Nanobody edits at a modeled interface with TFB5

The target is TFB5 from Cucurbita, a subunit of the general transcription and DNA repair factor IIH. The site spans strands, a neighboring helix and loops, including the N-terminal segment. All structures and effects on binding are computed estimates, untested by experiment.

Target sequence: MVNAIKGLFISCDIPMGQFIINYNASLPASHRFIIHILDNTHMFVQPNVADMIRNAMSEFRDQNSYEKPT

Starting nanobody: QVQLQESGGGLVQAGGSLRLSCAASEHIGGIDALGWFRQAPGKEREFVAAILVDDDRTYYADSVKGRFTISRDNAKRTQYLQMSSLKPEDTAVYYCAAFRSISDNLSDDDYDYWGQGTQVTVSS

The two are predicted to dock like this:
Amino acid sequence: MVNAIKGLFISCDIPMGQFIINYNASLPASHRFIIHILDNTHMFVQPNVADMIRNAMSEFRDQNSYEKPT
Amino acid sequence: QVQLQESGGGLVQAGGSLRLSCAASEHIGGIDALGWFRQAPGKEREFVAAILVDDDRTYYADSVKGRFTISRDNAKRTQYLQMSSLKPEDTAVYYCAAFRSISDNLSDDDYDYWGQGTQVTVSS
Repeated sequence: MVNAIKGLFISCDIPMGQFIINYNASLPASHRFIIHILDNTHMFVQPNVADMIRNAMSEFRDQNSYEKPT
Repeated sequence: QVQLQESGGGLVQAGGSLRLSCAASEHIGGIDALGWFRQAPGKEREFVAAILVDDDRTYYADSVKGRFTISRDNAKRTQYLQMSSLKPEDTAVYYCAAFRSISDNLSDDDYDYWGQGTQVTVSS
């Protein structure tokens, strides 16, 4: 039994948050990855989607030239 | 190696209160959120509470709203979960955690930090 507990925290802008939420809802229940939505810009997700989310955020950053909001 | 250490768990009667503490062994830069999760035997890990480091906004699972309060003391590198009006269904191992956002462009190894868990048992 591995006792490593892992999860990922996402802080993003509203368009990205909506994308992630909509994508999760489009998956079968067995494939859903969101652990808990805090608000439109903050959520916890399972670690197996880290690369997918990181890539999507990078694409939004390139298109919008954003850093994370302060 | 940064470690999180929970304390304050134990056996308590229904209706009672406990305060859990979680201390970091050293400062962890770039933390965006702190939180508590729990896992009962045979169940999946469940979100309990979170606090955002930037503005101290707090969030709670519906099952604990109004009964639990998360807080932190940055000077002590400690977060707290005050639990009141405890119910038998709150029985679980409680884990504290600290998170960087994946939007911070960090390596995969450094996004989350977890404690080892502390048992909370609520008897009827």

Numbering is sequential along each chain and follows no antibody scheme. Every edit is in the nanobody, and each design is compared with the baseline, the best design up to that point.

1. Leucine 52 to histidine, in CDR2, is predicted to destabilize the complex. Histidine still packs against target Phe9 and His42, but binder Ser101 loses its hydrogen bond to the target Ser11 backbone. The more polar ring may suit this aromatic patch less well than leucine.

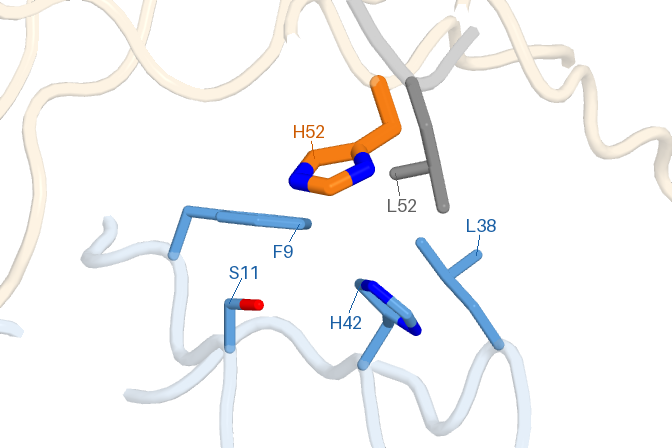
Leucine 52 to histidine near target Phe9 and His42, with the old side chain gray, the new one orange and target residues blue. Dashes in these pictures mark polar contacts in a single prediction; some don't hold up in repeat predictions, and the text doesn't count them.

2. Aspartate 32 to tyrosine, in CDR1, underperforms in silico. Both residues lie against target Phe9. Binder Arg100 gains a backbone hydrogen bond to that residue, but binder Asp112 loses its salt bridge to target Lys6 and binder Tyr111 leaves target Arg54, so the cost may be indirect.

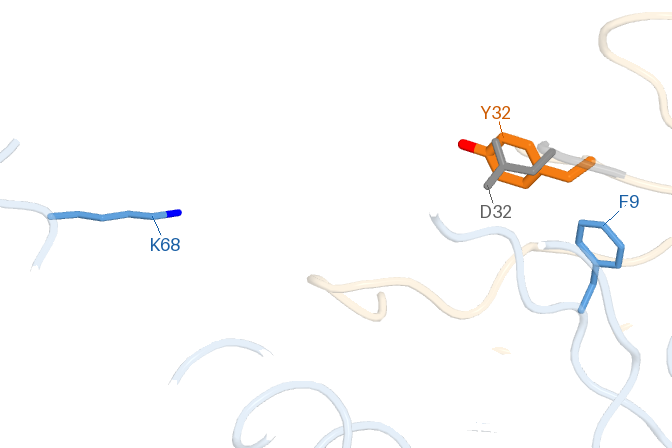
Aspartate 32 to tyrosine, with target Phe9 and Lys68.

3. Tyrosine 59 to valine, phenylalanine 99 to alanine, isoleucine 102 to glutamate and aspartate 112 to tryptophan together are predicted to destabilize the complex severely. The nanobody cannot be placed reliably. The original residues engaged target Asp39, Phe44, Ile10 and Lys6, respectively, so much of the interface changes at once and no single cause emerges.

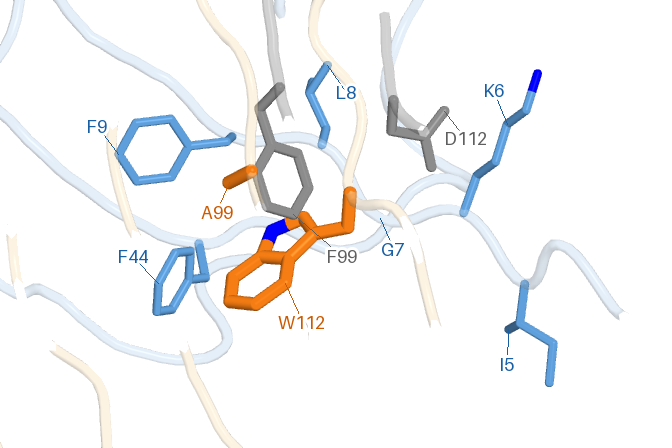
Aspartate 112 to tryptophan and phenylalanine 99 to alanine, with target Lys6, Phe9 and Phe44.

4. With leucine 52 to asparagine and isoleucine 102 to valine, the design underperforms in silico. Asn52 leaves target Phe9 and only grazes His42. In CDR3, Val102 retains backbone pairing with target Phe9 and packing on Leu8, but no longer reaches Ile10, Ile53 or Met57. Reduced hydrophobic burial is a likely cause.

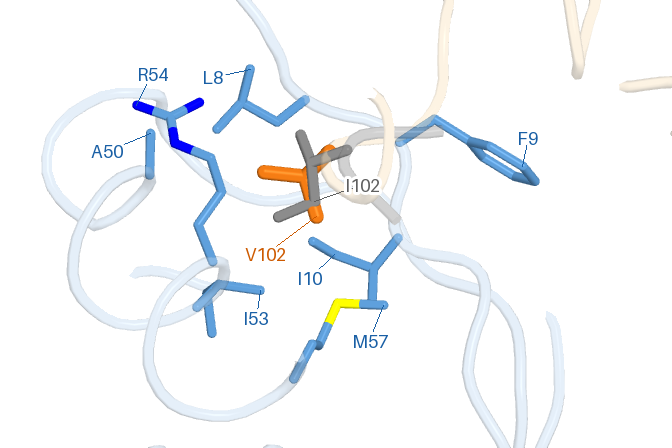
Isoleucine 102 to valine, with target Leu8, Ile10, Ile53 and Met57.

5. Aspartate 32 to glycine with arginine 57 to valine leaves predicted stability essentially unchanged. Packing on target Phe9 weakens and the CDR2 salt bridge to target Asp39 disappears. These contacts may be dispensable, or offset by gains such as binder Ala33 meeting target Phe44. The starting nanobody remains the baseline.

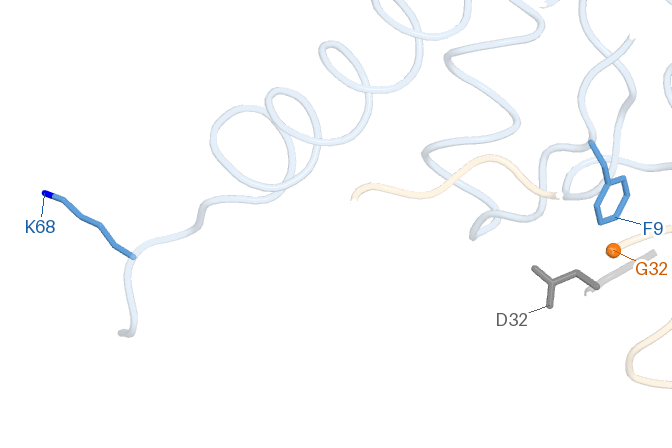
Aspartate 32 to glycine, with target Phe9 and Lys68.

6. Aspartate 32 to glutamate, serine 103 to threonine, aspartate 104 to proline and aspartate 112 to serine jointly outperform in silico, becoming the baseline. Glu32 stays on target Phe9, while Thr103 gives up contacts with target Ser11, Met57 and Arg61. Pro104 meets target Ser58, where aspartate had no stable partner, and may stiffen CDR3. Ser112 loses target Lys6 but keeps the hydrogen bond to the Gly7 backbone. Individual contributions are unresolved.

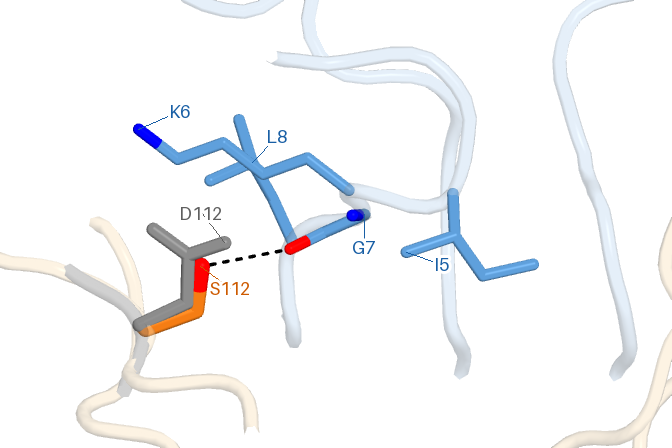
Aspartate 112 to serine, with target Lys6 and Gly7.

7. Asparagine 105 to aspartate plus leucine 106 to serine is predicted to stabilize the complex, and both edits are kept. Asp105 brings a complementary charge loosely alongside target Arg61. The Ser106 backbone hydrogen bonds to target Arg54, which leucine only brushed, and binder Pro104 gains packing on Arg61. CDR3 apparently fits this basic helix face better.

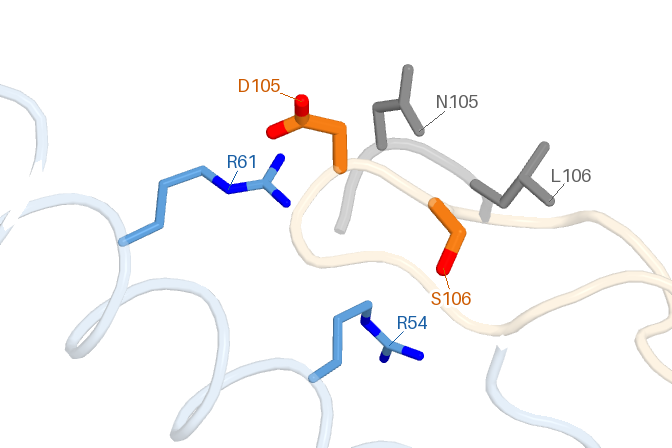
Leucine 106 to serine and asparagine 105 to aspartate, with target Arg54 and Arg61.

8. Proline 104 to aspartate and tyrosine 111 to glutamine make no appreciable difference in silico and are not retained. Asp104 abandons target Met57, Ser58 and Arg61. Gln111 only skims target Leu8 and Arg54, where tyrosine packed and hydrogen bonded, respectively. The contacts do not explain why these losses are tolerated.

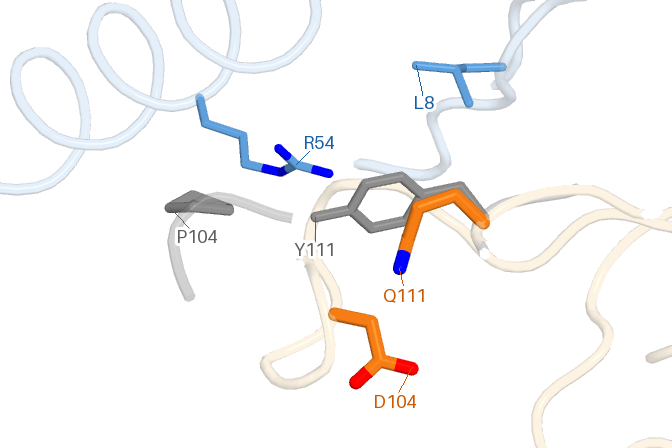
Proline 104 to aspartate and tyrosine 111 to glutamine near target Leu8 and Arg54, with the old binder laid onto the new pose.

9. Tyrosine 111 to leucine outperforms in silico and joins the baseline. Leucine preserves packing on target Leu8 without the hydrogen bond to Arg54. A compact aliphatic group may fit better here, although no new contact accounts for the gain.

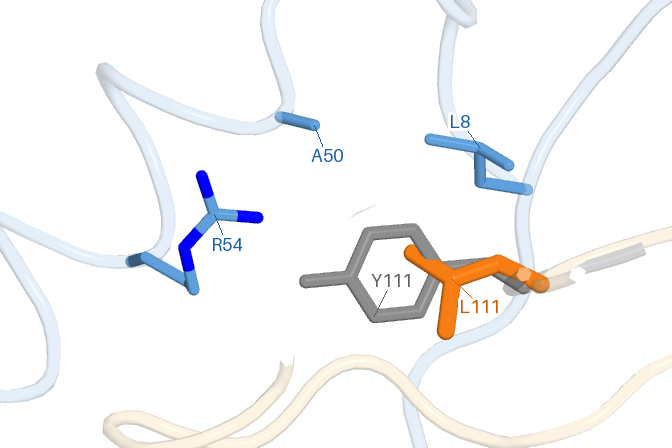
Tyrosine 111 to leucine, with target Leu8 and Arg54.

10. Combining isoleucine 102 to threonine with serine 112 to arginine is predicted to destabilize the complex strongly. Thr102 adds a hydrogen bond to the target Phe9 backbone but loses packing on Leu8, Ile10 and Arg54. Arg112 exchanges the hydrogen bond to target Gly7 for contact with Leu8. Polar bonding seems a poor substitute for burial at 102, though either edit could be responsible.

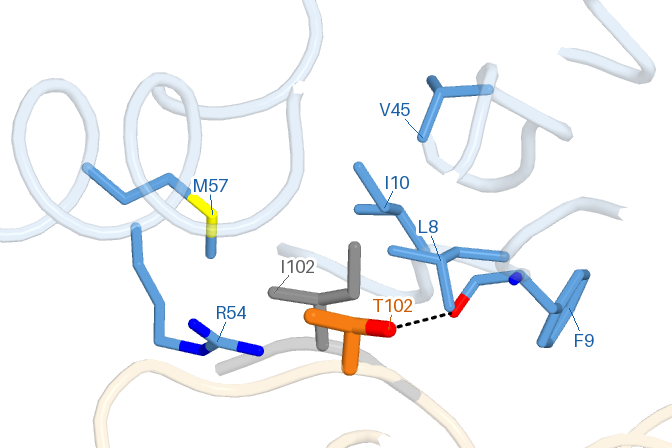
Isoleucine 102 to threonine, with target Leu8, Phe9, Ile10 and Arg54.

11. A design carrying phenylalanine 99 to serine, serine 101 to leucine, isoleucine 102 to aspartate and aspartate 108 to arginine underperforms drastically in silico. No dependable binding mode emerges. Plausible causes include removing the ring from target Phe9 and Phe44, putting a charge beside Ile10, and replacing the salt bridge to Arg54 with repulsion.

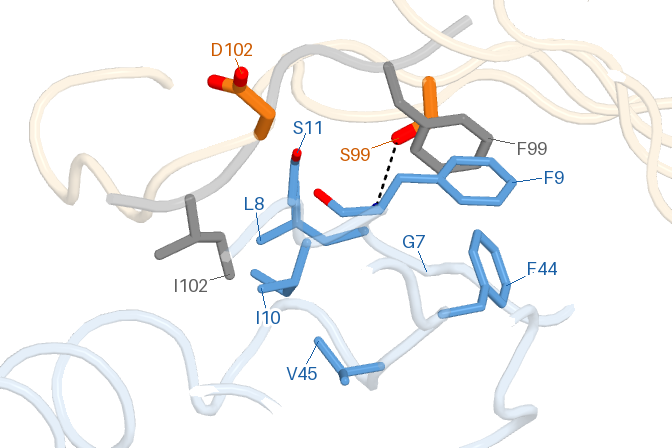
Isoleucine 102 to aspartate and phenylalanine 99 to serine, with target Leu8, Phe9, Ile10 and Phe44.

12. Isoleucine 102 to leucine with aspartate 108 to leucine is predicted to stabilize the complex, giving a new baseline. Leu102 keeps its backbone pairing and target Ile10 contact, trading Leu8 and Arg54 for Ile53 and Met57. Leu108 packs along target Ala50, Asp51 and Arg54. Aspartate formed a salt bridge with Arg54 but lay near Asp51, so relieved repulsion and added burial may both help.

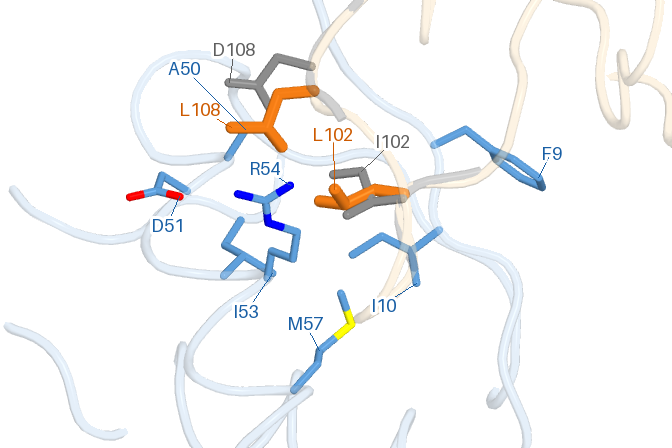
Isoleucine 102 to leucine and aspartate 108 to leucine, with target Ile10, Asp51, Ile53, Arg54 and Met57.

13. Tyrosine 59 to aspartate, in CDR2, is neutral in silico, and the baseline stands. Contact with target Leu38 persists while the hydrogen bond moves from target Asp39 to His36, suggesting that this edge accepts alternative polar pairings.

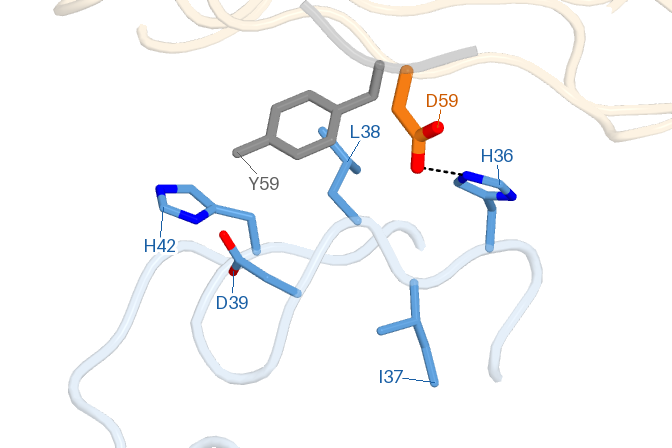
Tyrosine 59 to aspartate, with target His36, Leu38 and Asp39.

14. Leucine 102 to serine, proline 104 to glycine, aspartate 105 to asparagine and leucine 108 to serine are predicted to destabilize the complex greatly. The nanobody shifts, and most helix packing disappears, along with backbone pairing to target Phe9 and the salt bridge Asp105 had formed with target Arg61. The smaller side chains probably leave CDR3 poorly anchored.

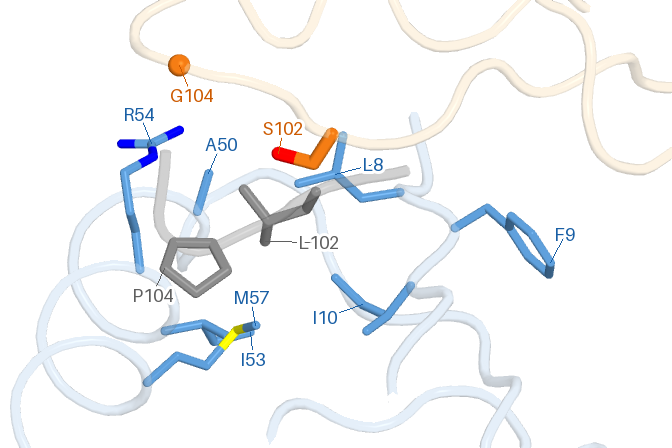
Leucine 102 to serine and proline 104 to glycine, with target Phe9, Ile10, Arg54 and Met57.

15. Serine 101 to methionine paired with leucine 108 to tyrosine underperforms by a wide margin in silico. Met101 rests on target Ser11 but cannot reproduce serine's hydrogen bond to its backbone. Tyr108 finds no lasting contact where leucine lay along the target helix. Either replacement may be too bulky.

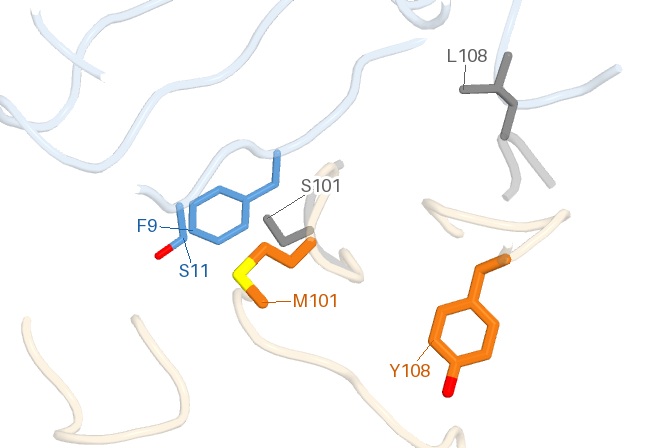
Leucine 108 to tyrosine and serine 101 to methionine near target Phe9 and Ser11, with the old binder laid onto the new pose.

16. Leucine 102 to phenylalanine and proline 104 to leucine together underperform in silico. Phe102 gains target Leu8, Ala50 and Arg54 while losing Met57, and Leu104 also reaches Arg54. However, binder Asp105 loses its salt bridge and binder Phe99 leaves target Leu8. The broader packing may displace useful neighbors.

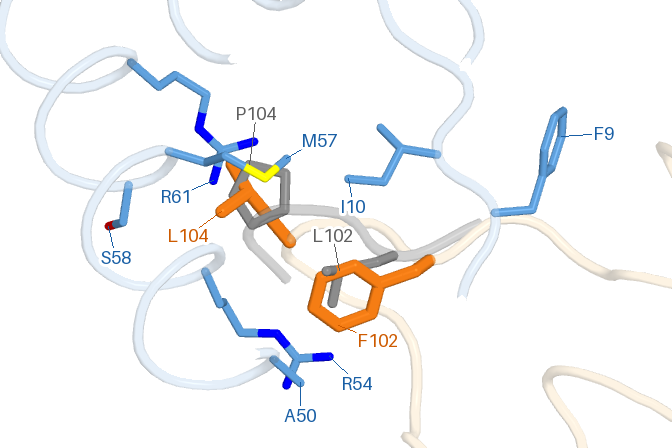
Leucine 102 to phenylalanine and proline 104 to leucine, with target Ile10, Arg54, Met57 and Arg61.

Design 12, which also carries the edits of designs 6, 7 and 9, is the best overall. It far outperforms the starting nanobody in silico and has a confidently modeled interface.

Final nanobody: QVQLQESGGGLVQAGGSLRLSCAASEHIGGIEALGWFRQAPGKEREFVAAILVDDDRTYYADSVKGRFTISRDNAKRTQYLQMSSLKPEDTAVYYCAAFRSLTPDSSLDDLSYWGQGTQVTVSS

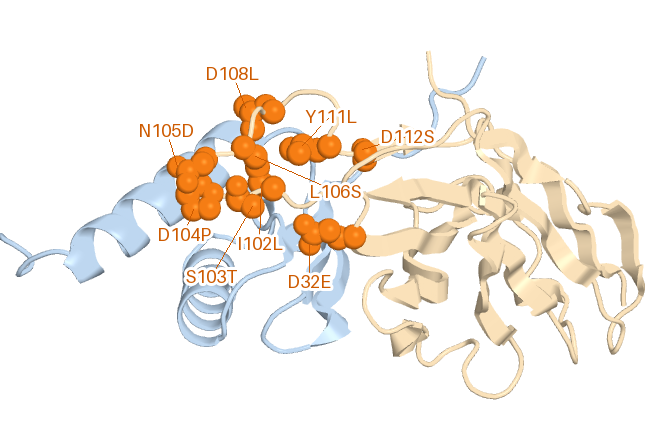
The final complex, with the target pale blue, the binder pale orange and side chains that differ from the start as orange spheres.

The predictions favor hydrophobic coverage of the target's strands and helix. Binder Phe37, Phe47, Leu52 and Phe99 cover the patch around target Phe9, Leu38 and Phe44, while framework Arg45 and Trp114 hold the N-terminal segment. Position 102 appears to need leucine or isoleucine, pairing its backbone with target Phe9 and packing against Ile10 and the helix. Leucine is favored at 111, against target Leu8, and, within a combined edit, at 108 beside target Asp51 and Arg54.

Around this core, the favored design uses serines at 101 and 112 to bond to the target backbone, and Pro104, Asp105 and Ser106 to meet the helix arginines. Positions 57 and 59 appear more tolerant. The predictions argue against histidine at 52 and tyrosine at 32. From combined edits only, they also discourage asparagine at 52, small, polar or aromatic residues at 102, removing the ring at 99, and bulky replacements at 101, 108 or 112.